The starting design is a 77-residue, four-helix minibinder set against a cytochrome b5 heme-binding domain-containing protein from Triparma laevis.

Starting design: SMVEELIKELINDLEKVWEAVDKGEANEETILRGKRAIQIYMTLENMIGYERVKELFRKKGKELGIEDVEKYLILLF

Target: MQLDTLVLGFGLMDWNRLKQSSKDLPQLRGTGLKNYTLEEVRNHKSLHDCWIVLRGVVYNVSAYLAYHPGGSRIIEKFAGEECTEEFDKYHQWVNIEGLVGVLKVGFIAKK

Backbone model:
Amino acid sequence: MQLDTLVLGFGLMDWNRLKQSSKDLPQLRGTGLKNYTLEEVRNHKSLHDCWIVLRGVVYNVSAYLAYHPGGSRIIEKFAGEECTEEFDKYHQWVNIEGLVGVLKVGFIAKK
Amino acid sequence: SMVEELIKELINDLEKVWEAVDKGEANEETILRGKRAIQIYMTLENMIGYERVKELFRKKGKELGIEDVEKYLILLF
């Protein structure tokens, strides 16, 4: 056990600490990154199993929902969905790899 | 105070970013302003903690007459 595993709040600094102290936040359970169809992603639309697609990358953002400064409800609307267009509209200034890169579960497959 | 000024600057930056996005007029200045807003937010979080930042953000939004000021927080992350 690491001394710093206790989460004390839901700010971005707390998210950064959780990322550093946790293993397997996207719950890959030893399976590498995979290719998924959008139909497969749509099966992951619950609060505890919430996947989104950004710029061809599939993320399991379940662990992040409580830390989003704008609240979880806006992210929940995109559960199981492609959200690149909406994300880019409101987040061009965000370093997405730094924020949720550890949450990758795979990529969108070509048809 | 420094905290109050930073909260006010944060709201101003987020309002301008929101307006530019809503009008389809976002440009490089908008991106730089969004990045500055993120830095201001992080500075505030480090100084007074997450819960106090949200509390003061809501309070200042009310003082400025901004309905639903919390919607602007979606621009940060």

Binder helices 1 and 2 gather around the target's Y90 and W93. Farther along helix 2, binder E45 hydrogen-bonds to the backbone of target L12 and M13, while helix 3 lies against target F10 and G11. Helix 4 and the binder's last residue, F77, meet the target loops containing H68, P69 and H91.

Nothing here is measured: every structure, contact and outcome is a computed prediction. Each design mutates the baseline, meaning the best design so far.

## Design 1

Q: Is T30->I/L73->W predicted to bind worse than the baseline?

A: No, it is about equivalent, so the baseline stays. Binder position 30 loses a glancing contact with target W93, and tryptophan at 73 rests on target P69 as leucine did. The larger ring finds no additional partner.

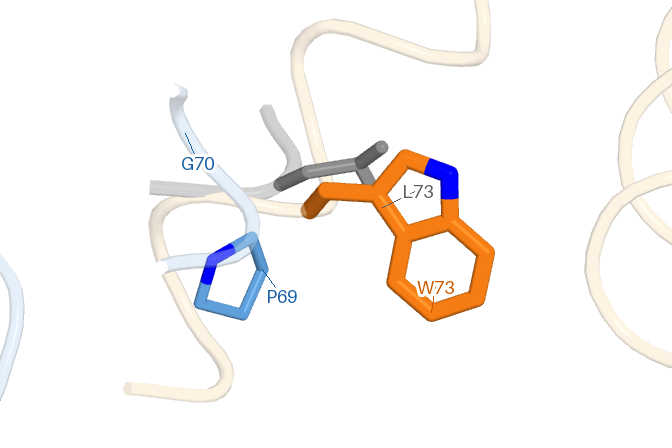
L73->W beside target P69 and G70, with the old side chain gray, the new one orange and target residues blue. Each close-up shows one of several predicted models, with close polar atoms joined by dashes; some don't hold up in repeat predictions, and the text doesn't count them.

## Design 2

Q: I need a binder at least as good as the baseline. Does N46->E clear that bar?

A: Yes, it roughly matches it in prediction, but is not kept. Both side chains lie against target M13 from helix 2, and the added charge brings no evident benefit.

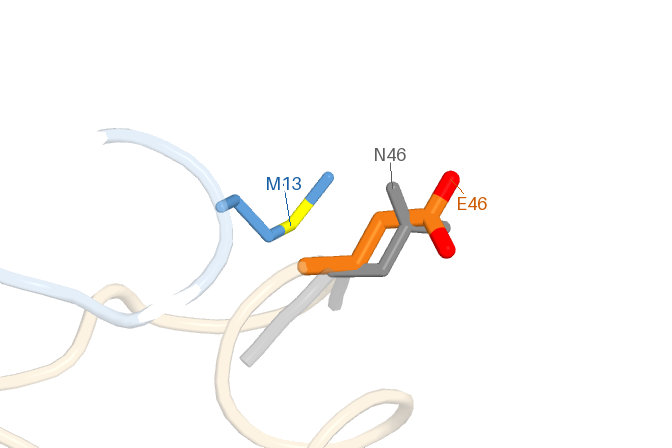
N46->E beside target M13.

## Design 3

Q: Is E45->F expected to hold the target as well as before?

A: No, it holds less well, and no reliable bound structure emerges. Phenylalanine cannot accept the hydrogen bonds that glutamate takes from the backbone of target L12 and M13, a likely reason for the loss.

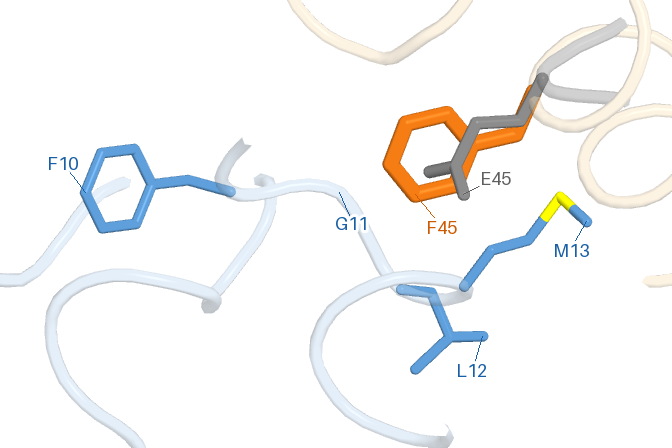
E45->F laid onto the earlier pose, near target G11, L12 and M13.

## Design 4

Q: Does E45->R/I74->V lose or gain predicted affinity?

A: It loses affinity, and its placement is uncertain. Arginine is a poor substitute for a hydrogen-bond acceptor, while valine shortens a side chain that touched target H68 and G70. Either could be responsible.

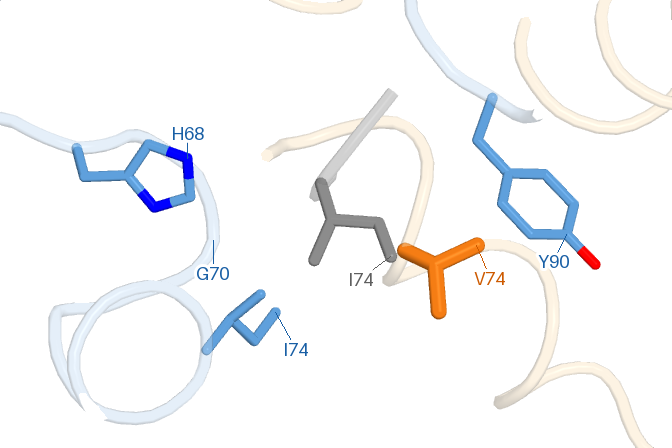
Binder I74->V near target H68, G70, I74 and Y90.

## Design 5

Q: Predicted gain, loss or no change from Y50->Q/F77->H?

A: Loss, with no dependable structure to inspect. In the baseline, binder Y50 covers target F10 and G11, and binder F77 meets target L12, P69 and L99. More polar replacements may suit these surfaces poorly, but their effects are not separated here.

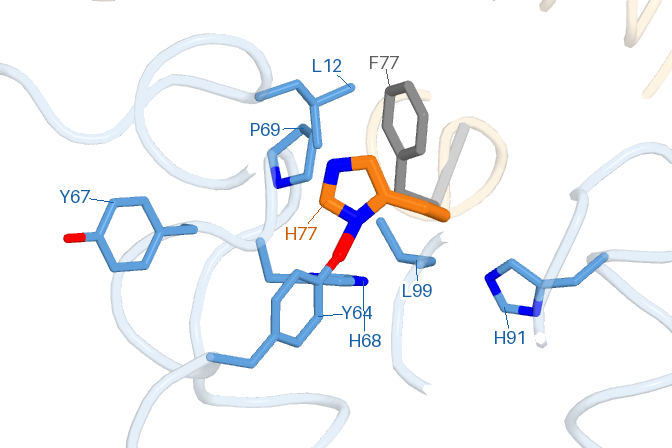
F77->H near target L12, H68, P69 and L99.

## Design 6

Q: Is L73->M/L75->E modelled as a stronger binder?

A: No, a weaker one, with no clear docking position. Methionine keeps position 73 nonpolar beside target P69. Glutamate puts a charge where binder L75 lay against target Y90 and W93, plausibly the costlier change, though it is not tested alone.

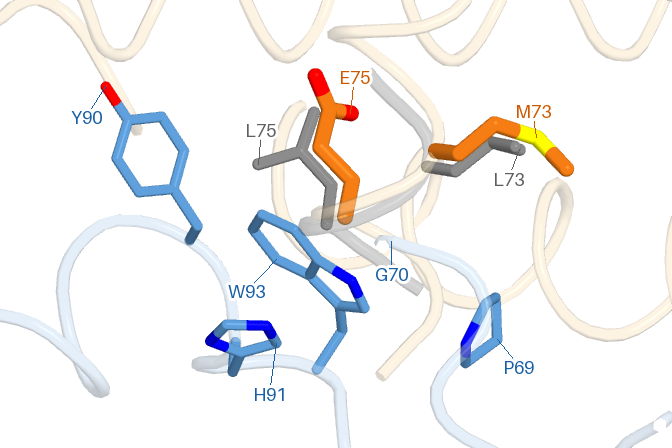
L73->M/L75->E near target P69, Y90 and W93.

## Design 7

Q: Is V21->A/Y50->N predicted to bind worse than the baseline?

A: No, it is about equivalent, and the starting design stays. Alanine keeps target Y90 but loses K89 and W93, while asparagine keeps target G11 but loses F10. A new hydrogen bond from binder D22 to target Y90 may offset the lost packing.

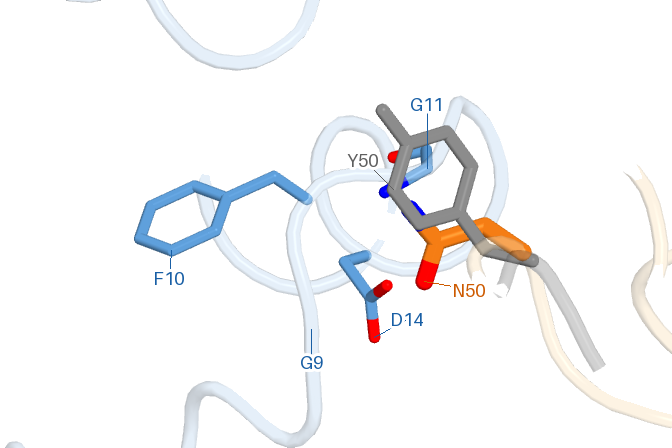
Y50->N near target G9, F10, G11 and D14.

## Design 8

Q: Does Y41->W/I74->Y at least match the baseline's predicted binding?

A: Yes, and surpasses it, becoming the new baseline. Binder Y74, on helix 4, keeps the backbone hydrogen bond to target H91, now packs against target I74, Y90 and H91, and hydrogen-bonds to target E86. Binder W41 only grazes target L12. The contacts point to tyrosine's ring and hydroxyl, but neither mutation is isolated.

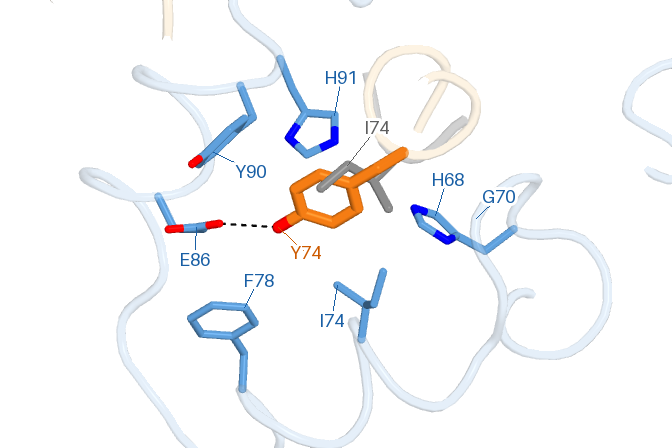
Binder I74->Y near target I74, E86, Y90 and H91.

## Design 9

Q: Is L76->F expected to hold the target as well as before?

A: Yes, and far better, so it is carried forward. Both residues sit on target P69 from helix 4, but aromatic rings often stack well on proline. Elsewhere, binder W41 reaches target P69, binder L73 reaches target G70, and binder Y74 trades contact with target H68 for a hydrogen bond to target K77. The ring may help seat this whole region.

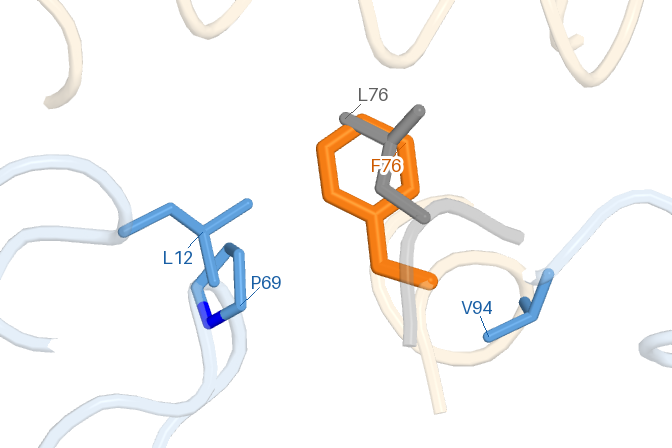
L76->F near target L12, P69 and V94.

## Design 10

Q: Does F77->H lose or gain predicted affinity?

A: It loses a great deal and cannot be placed reliably. In the current baseline, binder F77 occupies a pocket of target I52, F78, F87, H91, V94 and I96, with its backbone hydrogen-bonded to target Y64 and H68. Histidine is probably too polar for this largely hydrophobic lining.

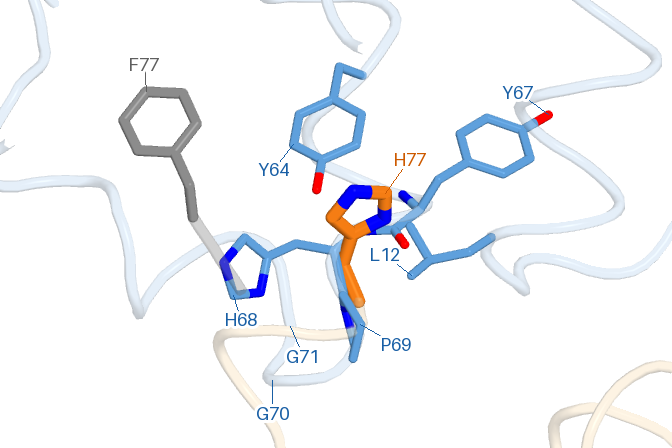
F77->H laid onto the earlier pose, near target Y64, H68 and P69.

## Design 11

Q: Predicted gain, loss or no change from G34->F/N46->R?

A: A large loss, leaving no trustworthy structure. On helix 2, binder G34 only skims target W93, and binder N46 skims target M13. A bulky ring might crowd the tryptophan, but the arginine could also contribute.

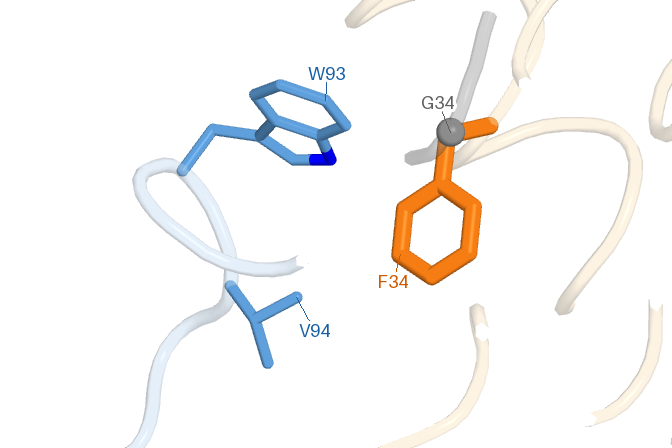
G34->F near target W93 and V94.

## Design 12

Q: Is Y74->I/F76->L modelled as a stronger binder?

A: No, a far weaker one. Restoring isoleucine removes the hydrogen bonds to target K77 and E86 and the packing against target F78, Y90 and H91. Leucine still touches target P69, but binder W41 leaves that proline and binder F77 loses target I52. Together, the two aromatic residues appear to support their neighbors.

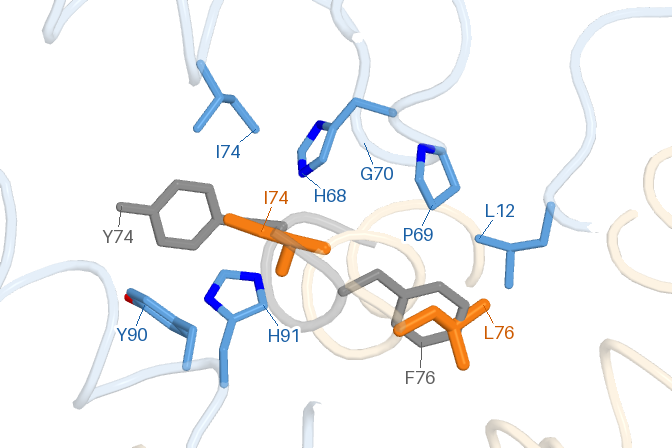
Y74->I/F76->L near target P69, I74, Y90 and H91.

## Design 13

Q: Is I38->L/F77->W predicted to bind worse than the baseline?

A: Yes, far worse. Leucine gives up the contact with target V94. Tryptophan stays in the pocket, reaching target L99 and V100, but loses target F78 and the backbone hydrogen bond to target H68. Binder Y74 also loses its bond to target K77. An oversized ring may disturb the fit, though the mutations cannot be judged separately.

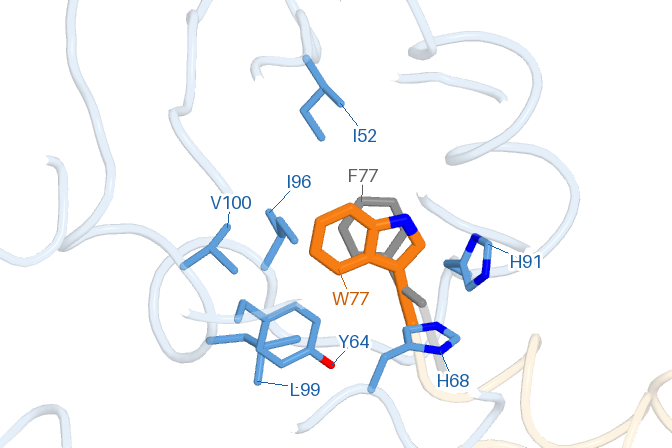
F77->W near target I52, Y64, L99 and V100.

## Design 14

Q: Does D22->E/N46->E at least match the baseline's predicted binding?

A: Yes, and surpasses it, so both are kept. On helix 1, the longer E22 hydrogen-bonds to target Y90 where aspartate had no lasting contact, and binder W18 settles against the same ring. Binder E46 makes firmer contact with target M13. N46->E alone was neutral on the starting design, which hints that E22 matters more.

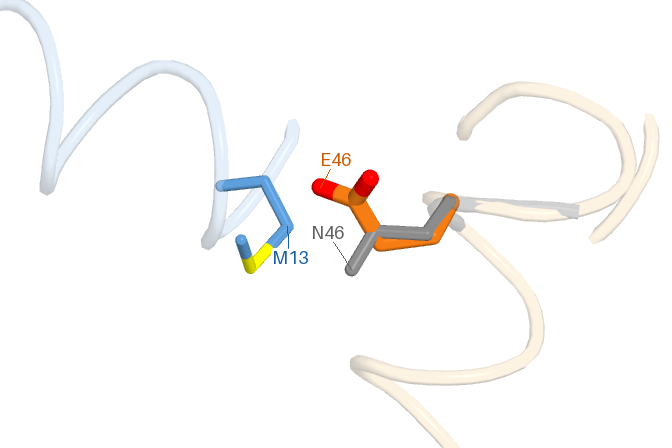
N46->E next to target M13.

## Design 15

Q: Is V21->A/F77->Y expected to hold the target as well as before?

A: No, it holds far less well. Alanine again loses target K89 and W93, while tyrosine keeps the backbone hydrogen bonds but loses target F78 and V94. Since V21->A was tolerated in design 7, suspicion falls on burying a hydroxyl in the pocket.

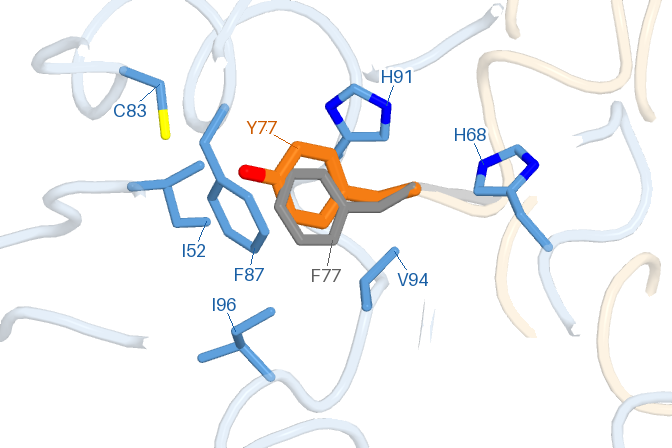
F77->Y near target I52, F87, H91 and I96.

## Design 16

Q: Does I31->R lose or gain predicted affinity?

A: Neither to any clear degree, so isoleucine stays. From helix 2, arginine adds a hydrogen bond to target Q92 but gives up packing against target W93, apparently an even trade.

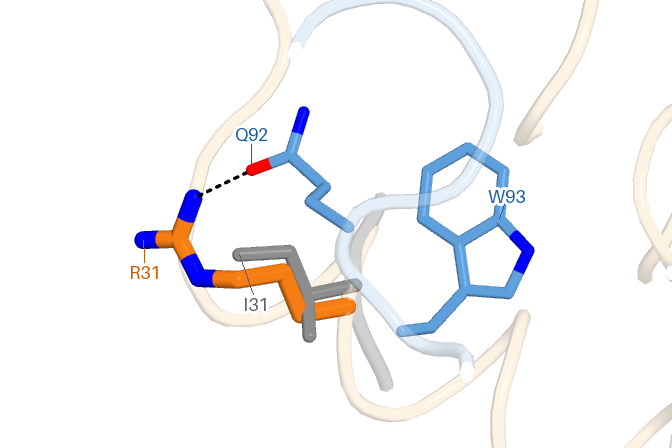
I31->R beside target Q92 and W93.

## Design 17

Q: Predicted gain, loss or no change from V17->A/Y50->N?

A: Gain, and this becomes the baseline. Alanine on helix 1 loses target W93, and asparagine on helix 3 keeps target G11 but loses G9 and F10. Binder E45 is no longer close to the like charge of target D14, which may help. Otherwise, the contacts do not explain the gain.

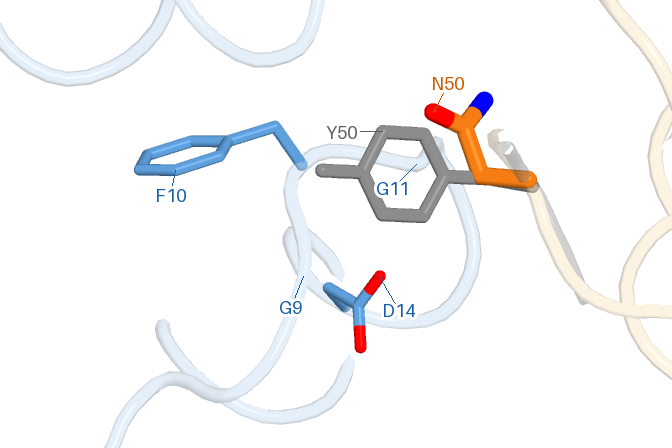
Y50->N beside target G9, F10, G11 and D14.

## Design 18

Q: Is E22->S/F77->Y modelled as a stronger binder?

A: No, a far weaker one. Serine loses the hydrogen bond to target Y90, and helix 2 loses contacts with target M13, Q92 and V94. Tyrosine keeps phenylalanine's pocket partners, yet both designs containing it fare much worse. Its hydroxyl may be costly to bury, although it is never tested alone.

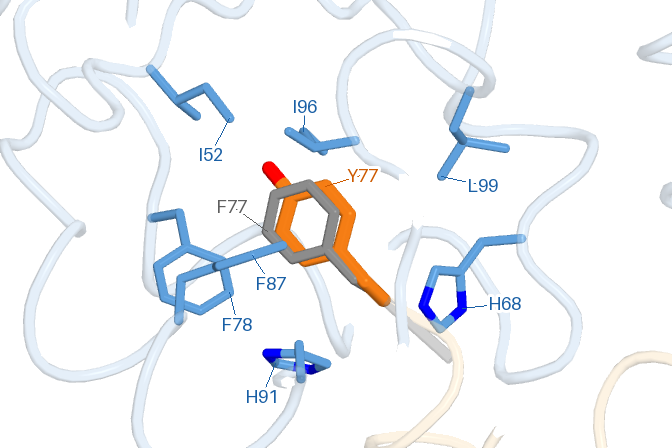
F77->Y near target I52, F78, F87 and I96.

## Design 19

Q: Is M42->L/E45->D predicted to bind worse than the baseline?

A: Yes, far worse, with no convincing bound arrangement. Both original helix 2 residues lie against target L12 and M13. Aspartate keeps the charge but may be too short to reach their backbone, and branched leucine may fit less well than flexible methionine.

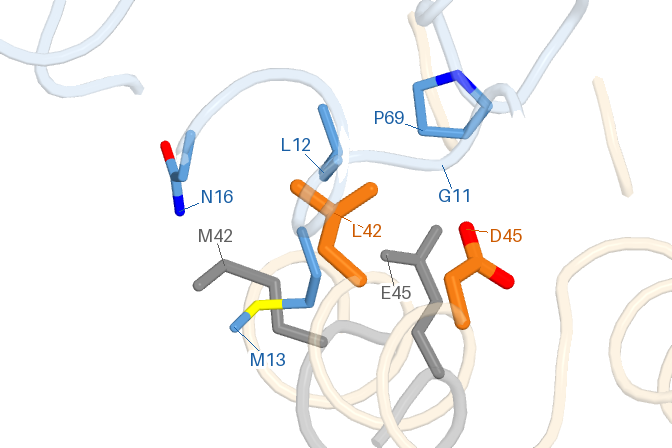
M42->L/E45->D laid onto the earlier pose, near target G11, L12 and M13.

## What the target wants

The best design is design 17, predicted to bind far better than the start. It carries V17->A/D22->E/Y41->W/N46->E/Y50->N/I74->Y/L76->F, and its interface is modelled with confidence.

Final design: SMVEELIKELINDLEKAWEAVEKGEANEETILRGKRAIQIWMTLEEMIGNERVKELFRKKGKELGIEDVEKYLYLFF

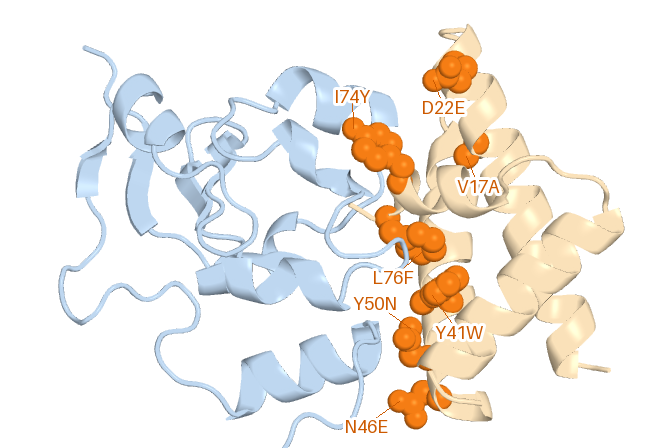
The final complex, with the target pale blue, the binder pale orange and side chains that differ from the start as orange spheres.

The predictions favor an aromatic cluster at the binder's C-terminal end. Phenylalanine at 76 on target P69 is the clearest single improvement. Tyrosine at 74 combines ring packing with hydrogen bonds to target K77 and E86, and phenylalanine at 77 fills the pocket around target I52, F78, F87 and I96.

They also favor glutamate at binder 45, bonded to the backbone of target L12 and M13, and probably at binder 22, reaching target Y90. Nonpolar binder residues V21, I38, W41, M42 and L75 supply the surrounding packing, and binder E46 forms a salt bridge with target R17 in the final model. Binder positions 17, 31 and 50 appear more forgiving.

The predictions argue against replacing binder E45 or F77, since every design that does so fares worse, even with a similar side chain. Bulk at binder 34 and charge at binder 75 also look risky, though that evidence comes only from paired mutations.